Interviewer: The target is a bacterial SET domain-containing protein-lysine N-methyltransferase: MPKPKIFTESDFDVRPSTIKGAGQGLFAKTHIREEDTIGYYTGEVIDENAFHDPERPFSAYVLWVCRTHIIIGEGPKANYTRYINHSDEPNAFLVVSHRWKSARFEALCDIAPGEEIFFNYGEDYWE

The starting binder is a nanobody: EVQLLESGGGLVQPGGSLRLSCAASGRTSNILSMAWFRQAPGKERELVSEIYYDGSTEYADSVKGRFTISRDNSKNTLYLQMNSLKPEDTAVYYCNAIRGPFPQEGSYWGQGTLVTVSS

Structure prediction before any mutation:
């Protein structure tokens, strides 16, 4: 079996999405193989009580892993995966694990350099 | 847009049993977890038990060995089997669901069902 490739920020471009109104999108700069881990969703981690604090500013980058592990994909701990947009024709998928306190994006198929990366926002995410 | 409807509460003697149900309807895809909370008069709402999408469960120490949480995914229904009931278990029991992982649809609550454990 080939050794899993580990991607970093430099393997991606952030620029306007090919989807109108979606803002910034994430584009591959290198070949990504089917089943490769594109990256983990990262950011500030809070619990449900902190999430519901009325003084907490709104964020569009909230990802619930579980009641005690909510990832806010903003700030210095956030990474490139916050820019992956929705499509009904995705080339990636989100895997969320409350057991491992993690959320990762995995390639559904080979992704060529220059292609925008998409996942399906409304489908199953759970491991 | 998940609606949660609890049922099964009532009056029961100490040592008795009750089974609570919570029917989920609406947008029930992507439910990360469902849980039972309870609130006794004059006390804060507390987590009783939680079941996650992978079937794993958690229990408050005060109910371990007496209560069993379960879920029927084909019916989108959460259950709480409560055995060996004590007066201290008297509370309004609330169903909760976390739908996610993404924002604005995070957490949903039922309206509650009263459980009274009394002679």
């Amino acid at each position: 079996m080939p050794k899993p490739k580990i991607f970093t920020e430099s393997d991606f471009d952030v620029r306007p999405s090919t989807i109108k109104g979606a803002g910034q999108g994430l584009f591959a700069k290198t070949h990504i193989r089917e089943e490769d881990t594109i990256g983990y969703y990262t950011g500030e981690v809070i619990d449900e009580n902190a999430f519901h604090d009325p003084e907490r500013p709104f964020s569009a980058y909230v990802l619930w892993v579980c009641r005690t592990h909510i990832i806010i994909g903003e700030g210095p701990k956030a990474n490139y995966t916050r820019y992956i947009n929705h499509s009904d024709e995705p080339n990636a998928f989100l895997v969320v694990s409350h057991r491992w306190k993690s959320a990762r994006f995995e390639a559904l198929c080979d992704i060529a350099p220059g292609e925008e990366i998409f996942f399906n926002y409304g489908e199953d995410y759970w491991e | 847009e998940v609606q949660l409807l609890e049922s099964g509460g009532g009056l029961v003697q100490p040592g008795g049993s009750l089974r609570l149900s919570c029917a989920a309807s609406g947008r029930t895809s992507n439910i990360l977890s469902m849980a039972w909370f309870r609130q006794a008069p004059g006390k804060e709402r507390e987590l009783v038990s939680e079941i996650y999408y992978d079937g794993s469960t958690e229990y408050a120490d005060s109910v371990k060995g007496r209560f069993t949480i379960s879920r029927d995914n084909s019916k989108n229904t959460l259950y709480l089997q409560m055995n060996s009931l004590k007066p201290e278990d008297t509370a309004v029991y609330y169903c909760n669901a976390i739908r996610g992982p993404f924002p604005q649809e995070g957490s949903y609550w039922g309206q509650g069902t009263l459980v009274t454990v009394s002679s």

Where do they meet?

Designer: Numbering each chain sequentially, the nanobody's CDR3 loop lies against the target's Leu63, Trp64 and Phe119, while CDR2 faces the target's His98 and Trp126. Target Arg67 forms a salt bridge with binder Glu50. All structures and outcomes here are computed, with no lab measurement behind them.

Interviewer: What does Asn96→Asp + Gly100→Leu do in CDR3?

Designer: Asn96 hydrogen-bonds to target Arg67, and Gly100 grazes target Tyr125. The pair gives a predicted loss, with no reliable binding pose. Aspartate should suit an arginine, so leucine may be crowding the loop, but either mutation could be responsible.

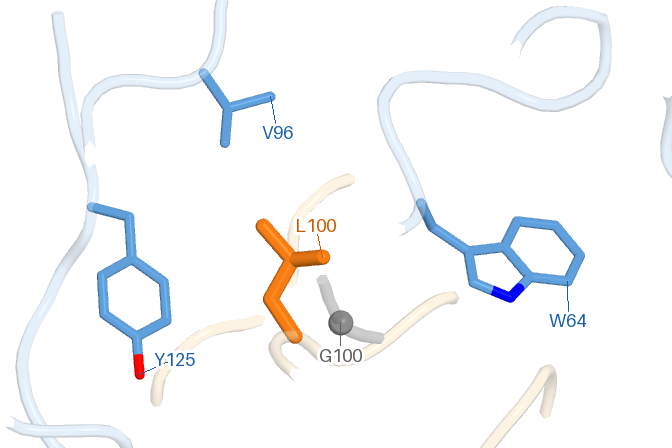
Gly100→Leu near Trp64, Val96 and Tyr125, with the old side chain gray, the new one orange and target residues blue. Throughout, dashed lines are the polar contacts of just the one model drawn; the description keeps to bonds found in a majority of the models.

Interviewer: And Ser33→Tyr + Gln104→Glu?

Designer: Ser33 in CDR1 only brushes target Arg67, as Gln104 in CDR3 does target Phe58. The predicted loss is large, and the pose becomes uncertain. Such light contacts don't explain it, though the added bulk or charge might fit poorly.

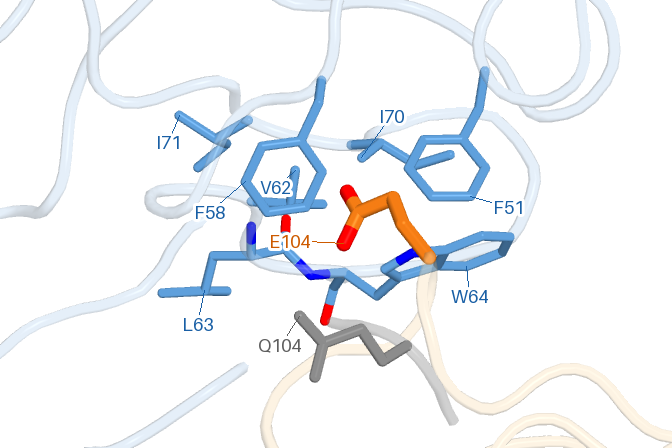
Gln104→Glu overlaid on the earlier pose, near the target's Phe51, Phe58 and Trp64.

Interviewer: What about Phe102→Ile + Glu105→Tyr, both in CDR3?

Designer: Phe102 rests against the target's Leu63, Leu94, Phe119 and Tyr121, while Glu105 has no lasting partner. This is a predicted gain and becomes the running best. Ile102 keeps those contacts, and Tyr105 reaches the target's Phe51, Val62 and Trp64. Covering that hydrophobic patch plausibly helps, though the two contributions aren't separated.

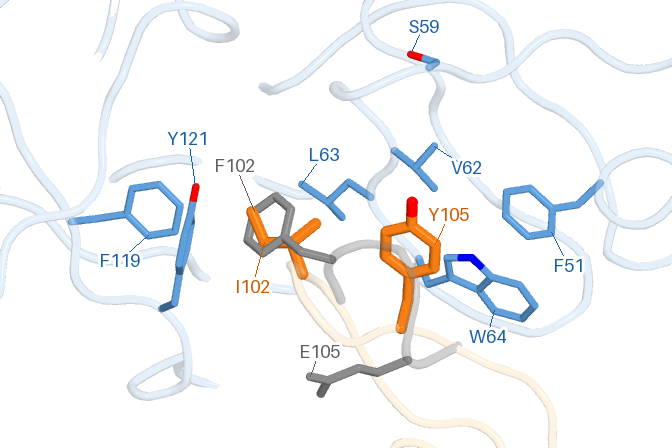
Phe102→Ile + Glu105→Tyr among the target's Phe51, Val62, Leu63, Trp64 and Phe119.

Interviewer: Suppose that is followed by Tyr105→Asp.

Designer: Removing the ring from that patch brings a predicted loss, so tyrosine stays. Aspartate finds no steady contact, and binder Leu32 loses target Trp126. A short, charged side chain seems a poor match for this nonpolar surface.

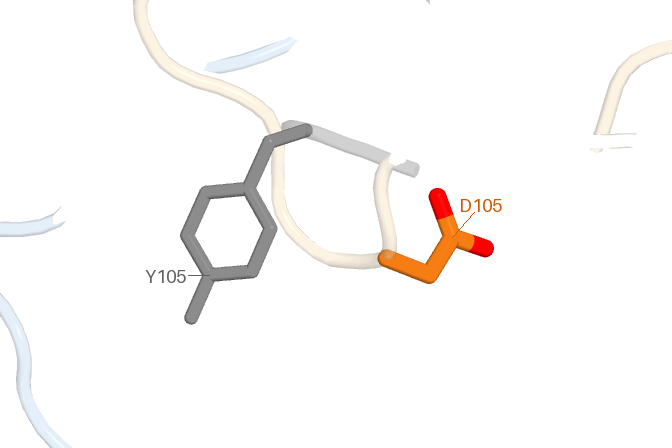
Tyr105→Asp with the old binder overlaid on the new pose, and no target residue close enough to draw.

Interviewer: How does Ser56→Tyr fare in CDR2?

Designer: Ser56 hydrogen-bonds to target His98. The prediction is essentially unchanged, and serine is kept. Tyrosine lies against the target's His98 and Arg99, apparently trading a hydrogen bond for packing of similar worth.

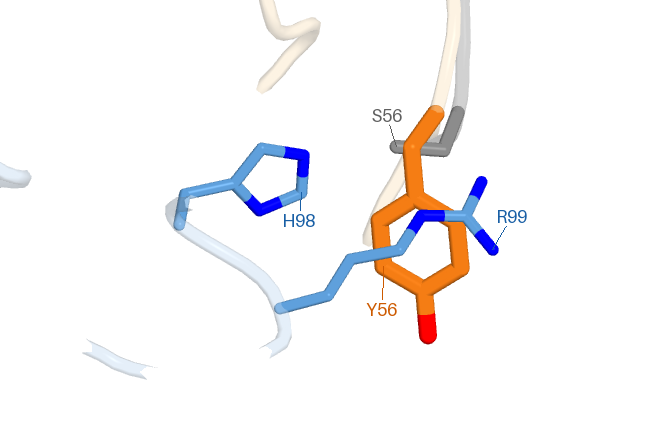
Ser56→Tyr beside the target's His98 and Arg99.

Interviewer: And Tyr52→His + Pro103→Ala?

Designer: Tyr52 in CDR2 leans on target His98, and Pro103 in CDR3 on target Tyr121. The variant is predicted to be about level, so neither mutation is carried forward. The new histidine still meets His98, suggesting another aromatic ring can serve, while alanine keeps a faint touch on Tyr121.

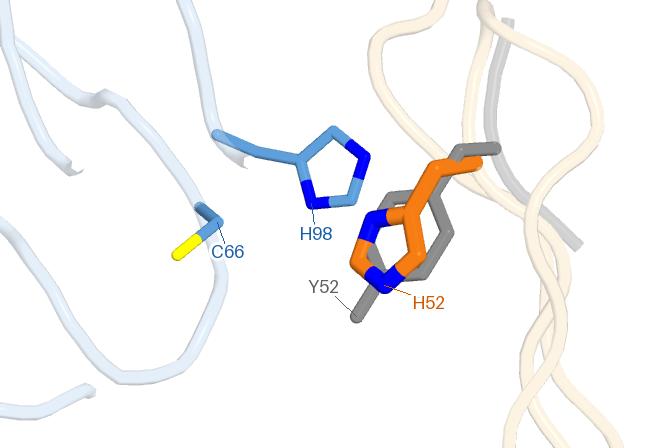
Tyr52→His near the target's Cys66 and His98.

Interviewer: What happens with Tyr53→Ala + Ser56→Pro?

Designer: Tyr53 in CDR2 hydrogen-bonds to the target backbone at Val96 and Glu127 and contacts His98 and Trp126; Ser56 has its bond to His98. A predicted loss follows. Alanine scarcely reaches Trp126, and proline touches His98 without the hydrogen bond. Lost contact is a likely cause, although proline could also strain the loop.

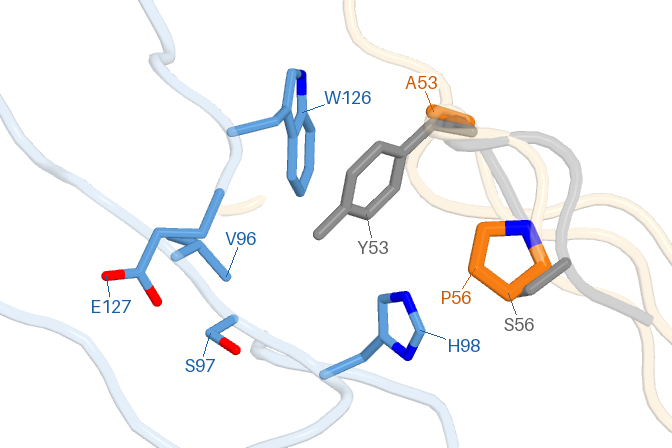
Tyr53→Ala + Ser56→Pro near the target's Val96, His98, Trp126 and Glu127.

Interviewer: How about Tyr52→Gly + Ser107→Gln?

Designer: Tyr52 sits against target His98, and Ser107 in CDR3 hydrogen-bonds to target Glu48. Changing both gives a large predicted loss, leaving no dependable pose. Glycine removes the ring entirely, and glutamine may be too long for serine's bond; either could matter.

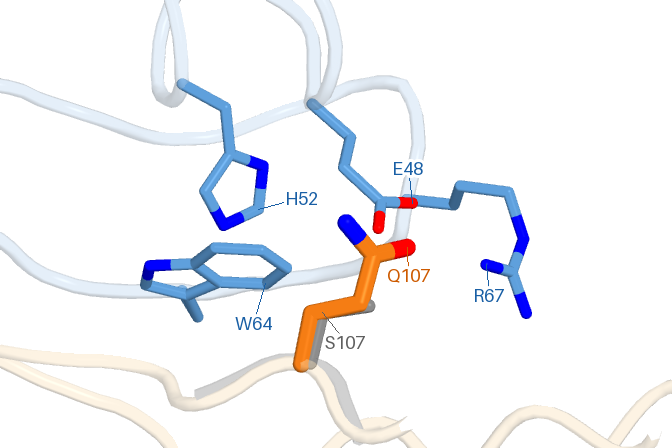
Ser107→Gln overlaid on the earlier pose, near the target's Glu48, His52, Trp64 and Arg67.

Interviewer: What does Leu32→Met do in CDR1?

Designer: Leu32 touches the target's Trp64 and Trp126. Methionine yields a predicted gain and joins the running best. It keeps Trp126 and exchanges Trp64 for the target's Val65 and Val96, probably because its longer, flexible chain reaches further across this hydrophobic surface.

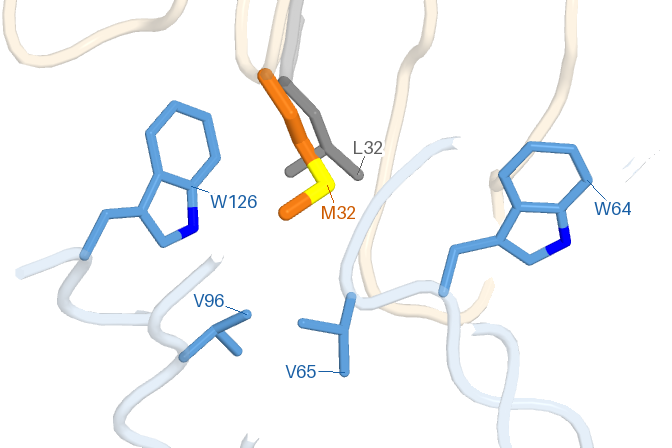
Leu32→Met among the target's Trp64, Val65, Val96 and Trp126.

Interviewer: Then Ile31→Phe + Met32→Ile, in the same loop?

Designer: Ile31 just grazes target Trp126, and Met32 has the contacts I described. There is no clear predicted change, so the running best stands. Phe31 finds no stable partner, while Ile32 meets the target's Trp64, Val65, Cys66 and Trp126. Like methionine it reaches Val65, which may be why the variant holds up.

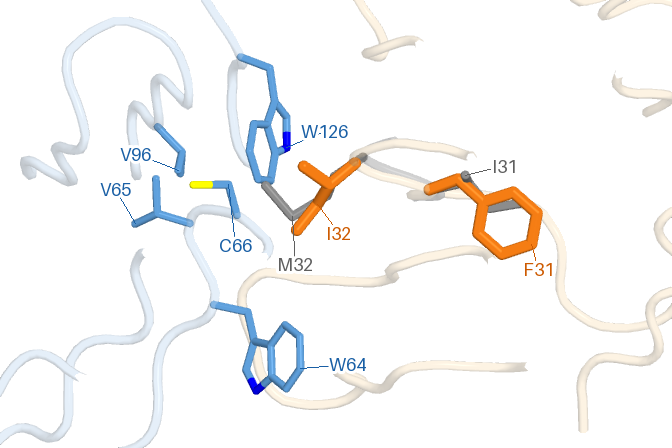
Ile31→Phe + Met32→Ile near the target's Trp64, Val65, Cys66 and Trp126.

Interviewer: What about Tyr53→Met + Gln104→Tyr?

Designer: At this point Tyr53 hydrogen-bonds to the target backbone at Val96, His98 and Glu127 and lies against Trp126, while Gln104 has no consistent contact. The result is a predicted gain, and both mutations enter the running best. Met53 retains only Trp126, but Tyr104 covers the target's Phe51, Val62 and Trp64, apparently taking over from binder Tyr105. Binder Ile102 also picks up target Tyr41. The new packing may outweigh the lost hydrogen bonds, though neither mutation can be credited alone.

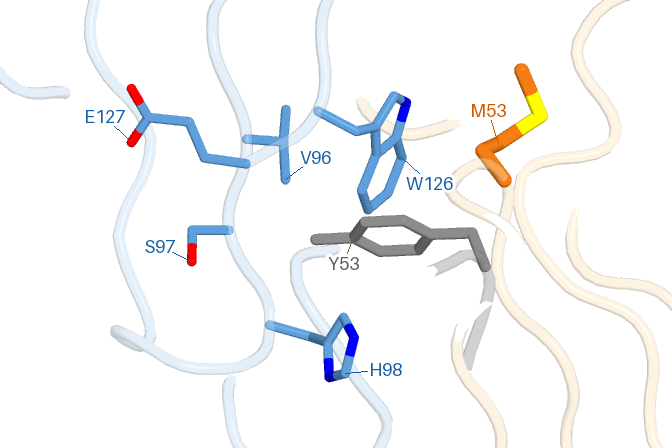
Tyr53→Met beside the target's Val96, His98, Trp126 and Glu127.

Interviewer: And the reversal, Met32→Leu, in this background?

Designer: Met32 now contacts the target's Trp64, Val65 and Trp126. Going back produces a predicted loss, so methionine remains. Leucine holds both tryptophans but misses Val65, supporting the idea that reaching this valine matters.

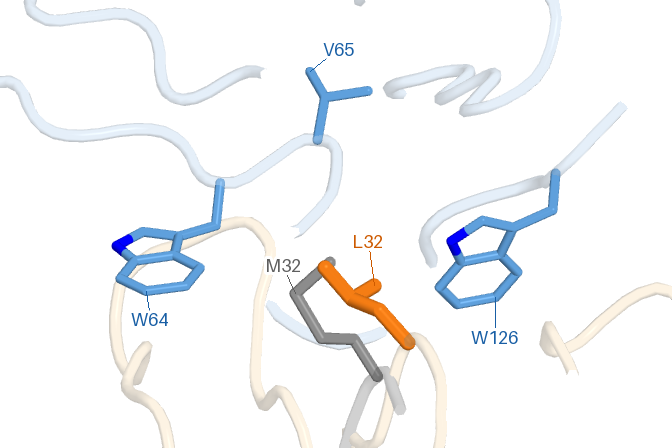
Met32→Leu near the target's Trp64, Val65 and Trp126.

Interviewer: What does Tyr52→Gln do on its own?

Designer: Tyr52 still rests on target His98. This single mutation causes a large predicted loss, and no convincing pose emerges. Since histidine was tolerated in an earlier pair, the position probably needs a flat aromatic ring, which glutamine lacks.

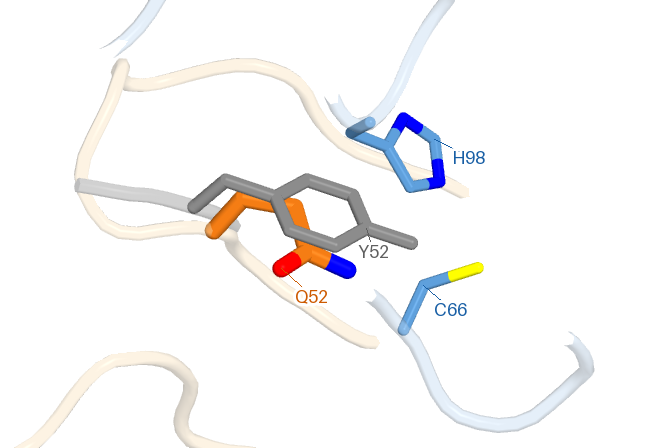
Tyr52→Gln beside the target's Cys66 and His98.

Interviewer: And Pro103→Gly?

Designer: Pro103 contacts target Tyr121. Here we get a predicted loss. Glycine has no steady partner, and despite some new contacts elsewhere, binder Ile102 loses target Tyr41 and binder Tyr104 loses the target's Phe51 and Val62. Alanine was tolerated in that earlier pair, so glycine's flexibility may be unsettling the loop.

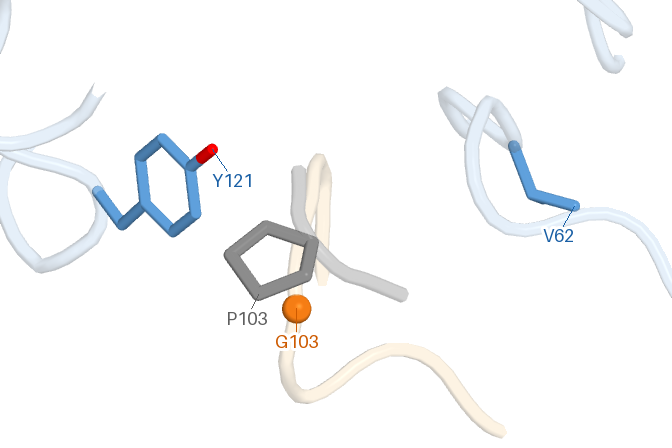
Pro103→Gly near the target's Val62 and Tyr121.

Interviewer: How does Ser33→Thr + Tyr52→Arg come out?

Designer: Ser33 lightly touches target Arg67, and Tyr52 is against target His98. A large predicted loss results, without a trustworthy pose. Arginine removes the aromatic ring and adds positive charge near a target surface carrying Arg67 and Arg99. That could be enough, but threonine's share is unknown.

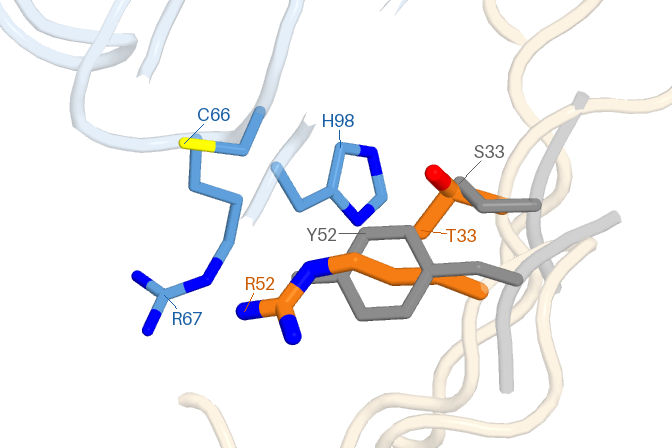
Ser33→Thr + Tyr52→Arg near the target's Cys66, Arg67 and His98.

Interviewer: What about Tyr104→Arg?

Designer: Tyr104 covers the target's Phe51, Val62 and Trp64. Replacing it gives a predicted loss. Arginine settles on nothing, and binder Ile102 loses the target's Tyr41 and Leu63 while gaining Tyr121. Binder Tyr105 regains target Phe51, which apparently doesn't compensate. The patch again seems to prefer a ring to a charge.

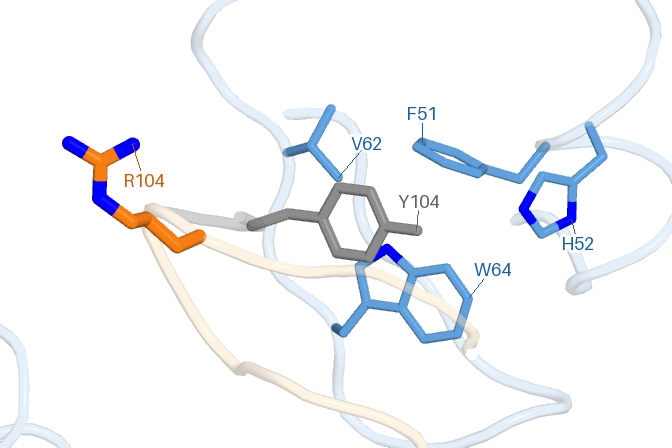
Tyr104→Arg near the target's Phe51, His52, Val62 and Trp64.

Interviewer: Which design is best overall?

Designer: The one carrying Leu32→Met + Tyr53→Met + Phe102→Ile + Gln104→Tyr + Glu105→Tyr, a large predicted gain over the start, with a confidently modelled interface.

Its sequence is: EVQLLESGGGLVQPGGSLRLSCAASGRTSNIMSMAWFRQAPGKERELVSEIYMDGSTEYADSVKGRFTISRDNSKNTLYLQMNSLKPEDTAVYYCNAIRGPIPYYGSYWGQGTLVTVSS

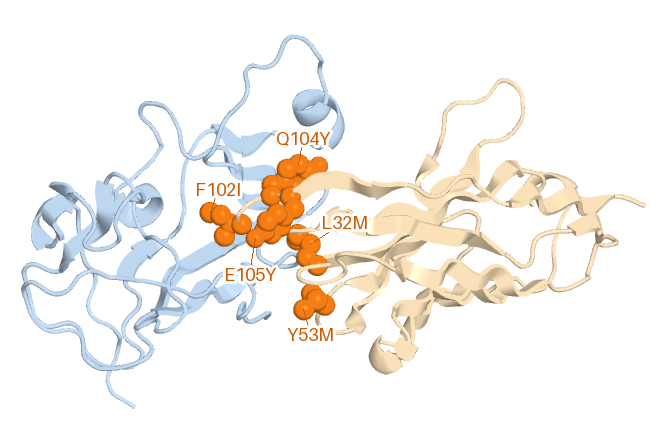
The whole final complex, with the target pale blue, the binder pale orange and side chains that differ from the start as orange spheres.

Interviewer: So what does this target want from a binder?

Designer: The predictions favor hydrophobic coverage around the target's Trp64. That means tyrosine at binder position 104, or at 105 in earlier designs, over the target's Phe51, Val62 and Trp64, and a nonpolar residue at 102 against its Leu63 and Phe119. They also favor a side chain at 32 that reaches target Val65, such as methionine, and an aromatic ring at 52 against target His98. Position 53 appears to need enough bulk to meet target Trp126, while 56 accepts serine or tyrosine.

The best design also keeps binder Glu50 and Asn96 paired with target Arg67, and binder Pro101 bonded backbone to backbone with target Trp64, though none is varied alone. The predictions argue against charged residues facing the hydrophobic patch, glycine at 103 and, most strongly, losing the ring at 52.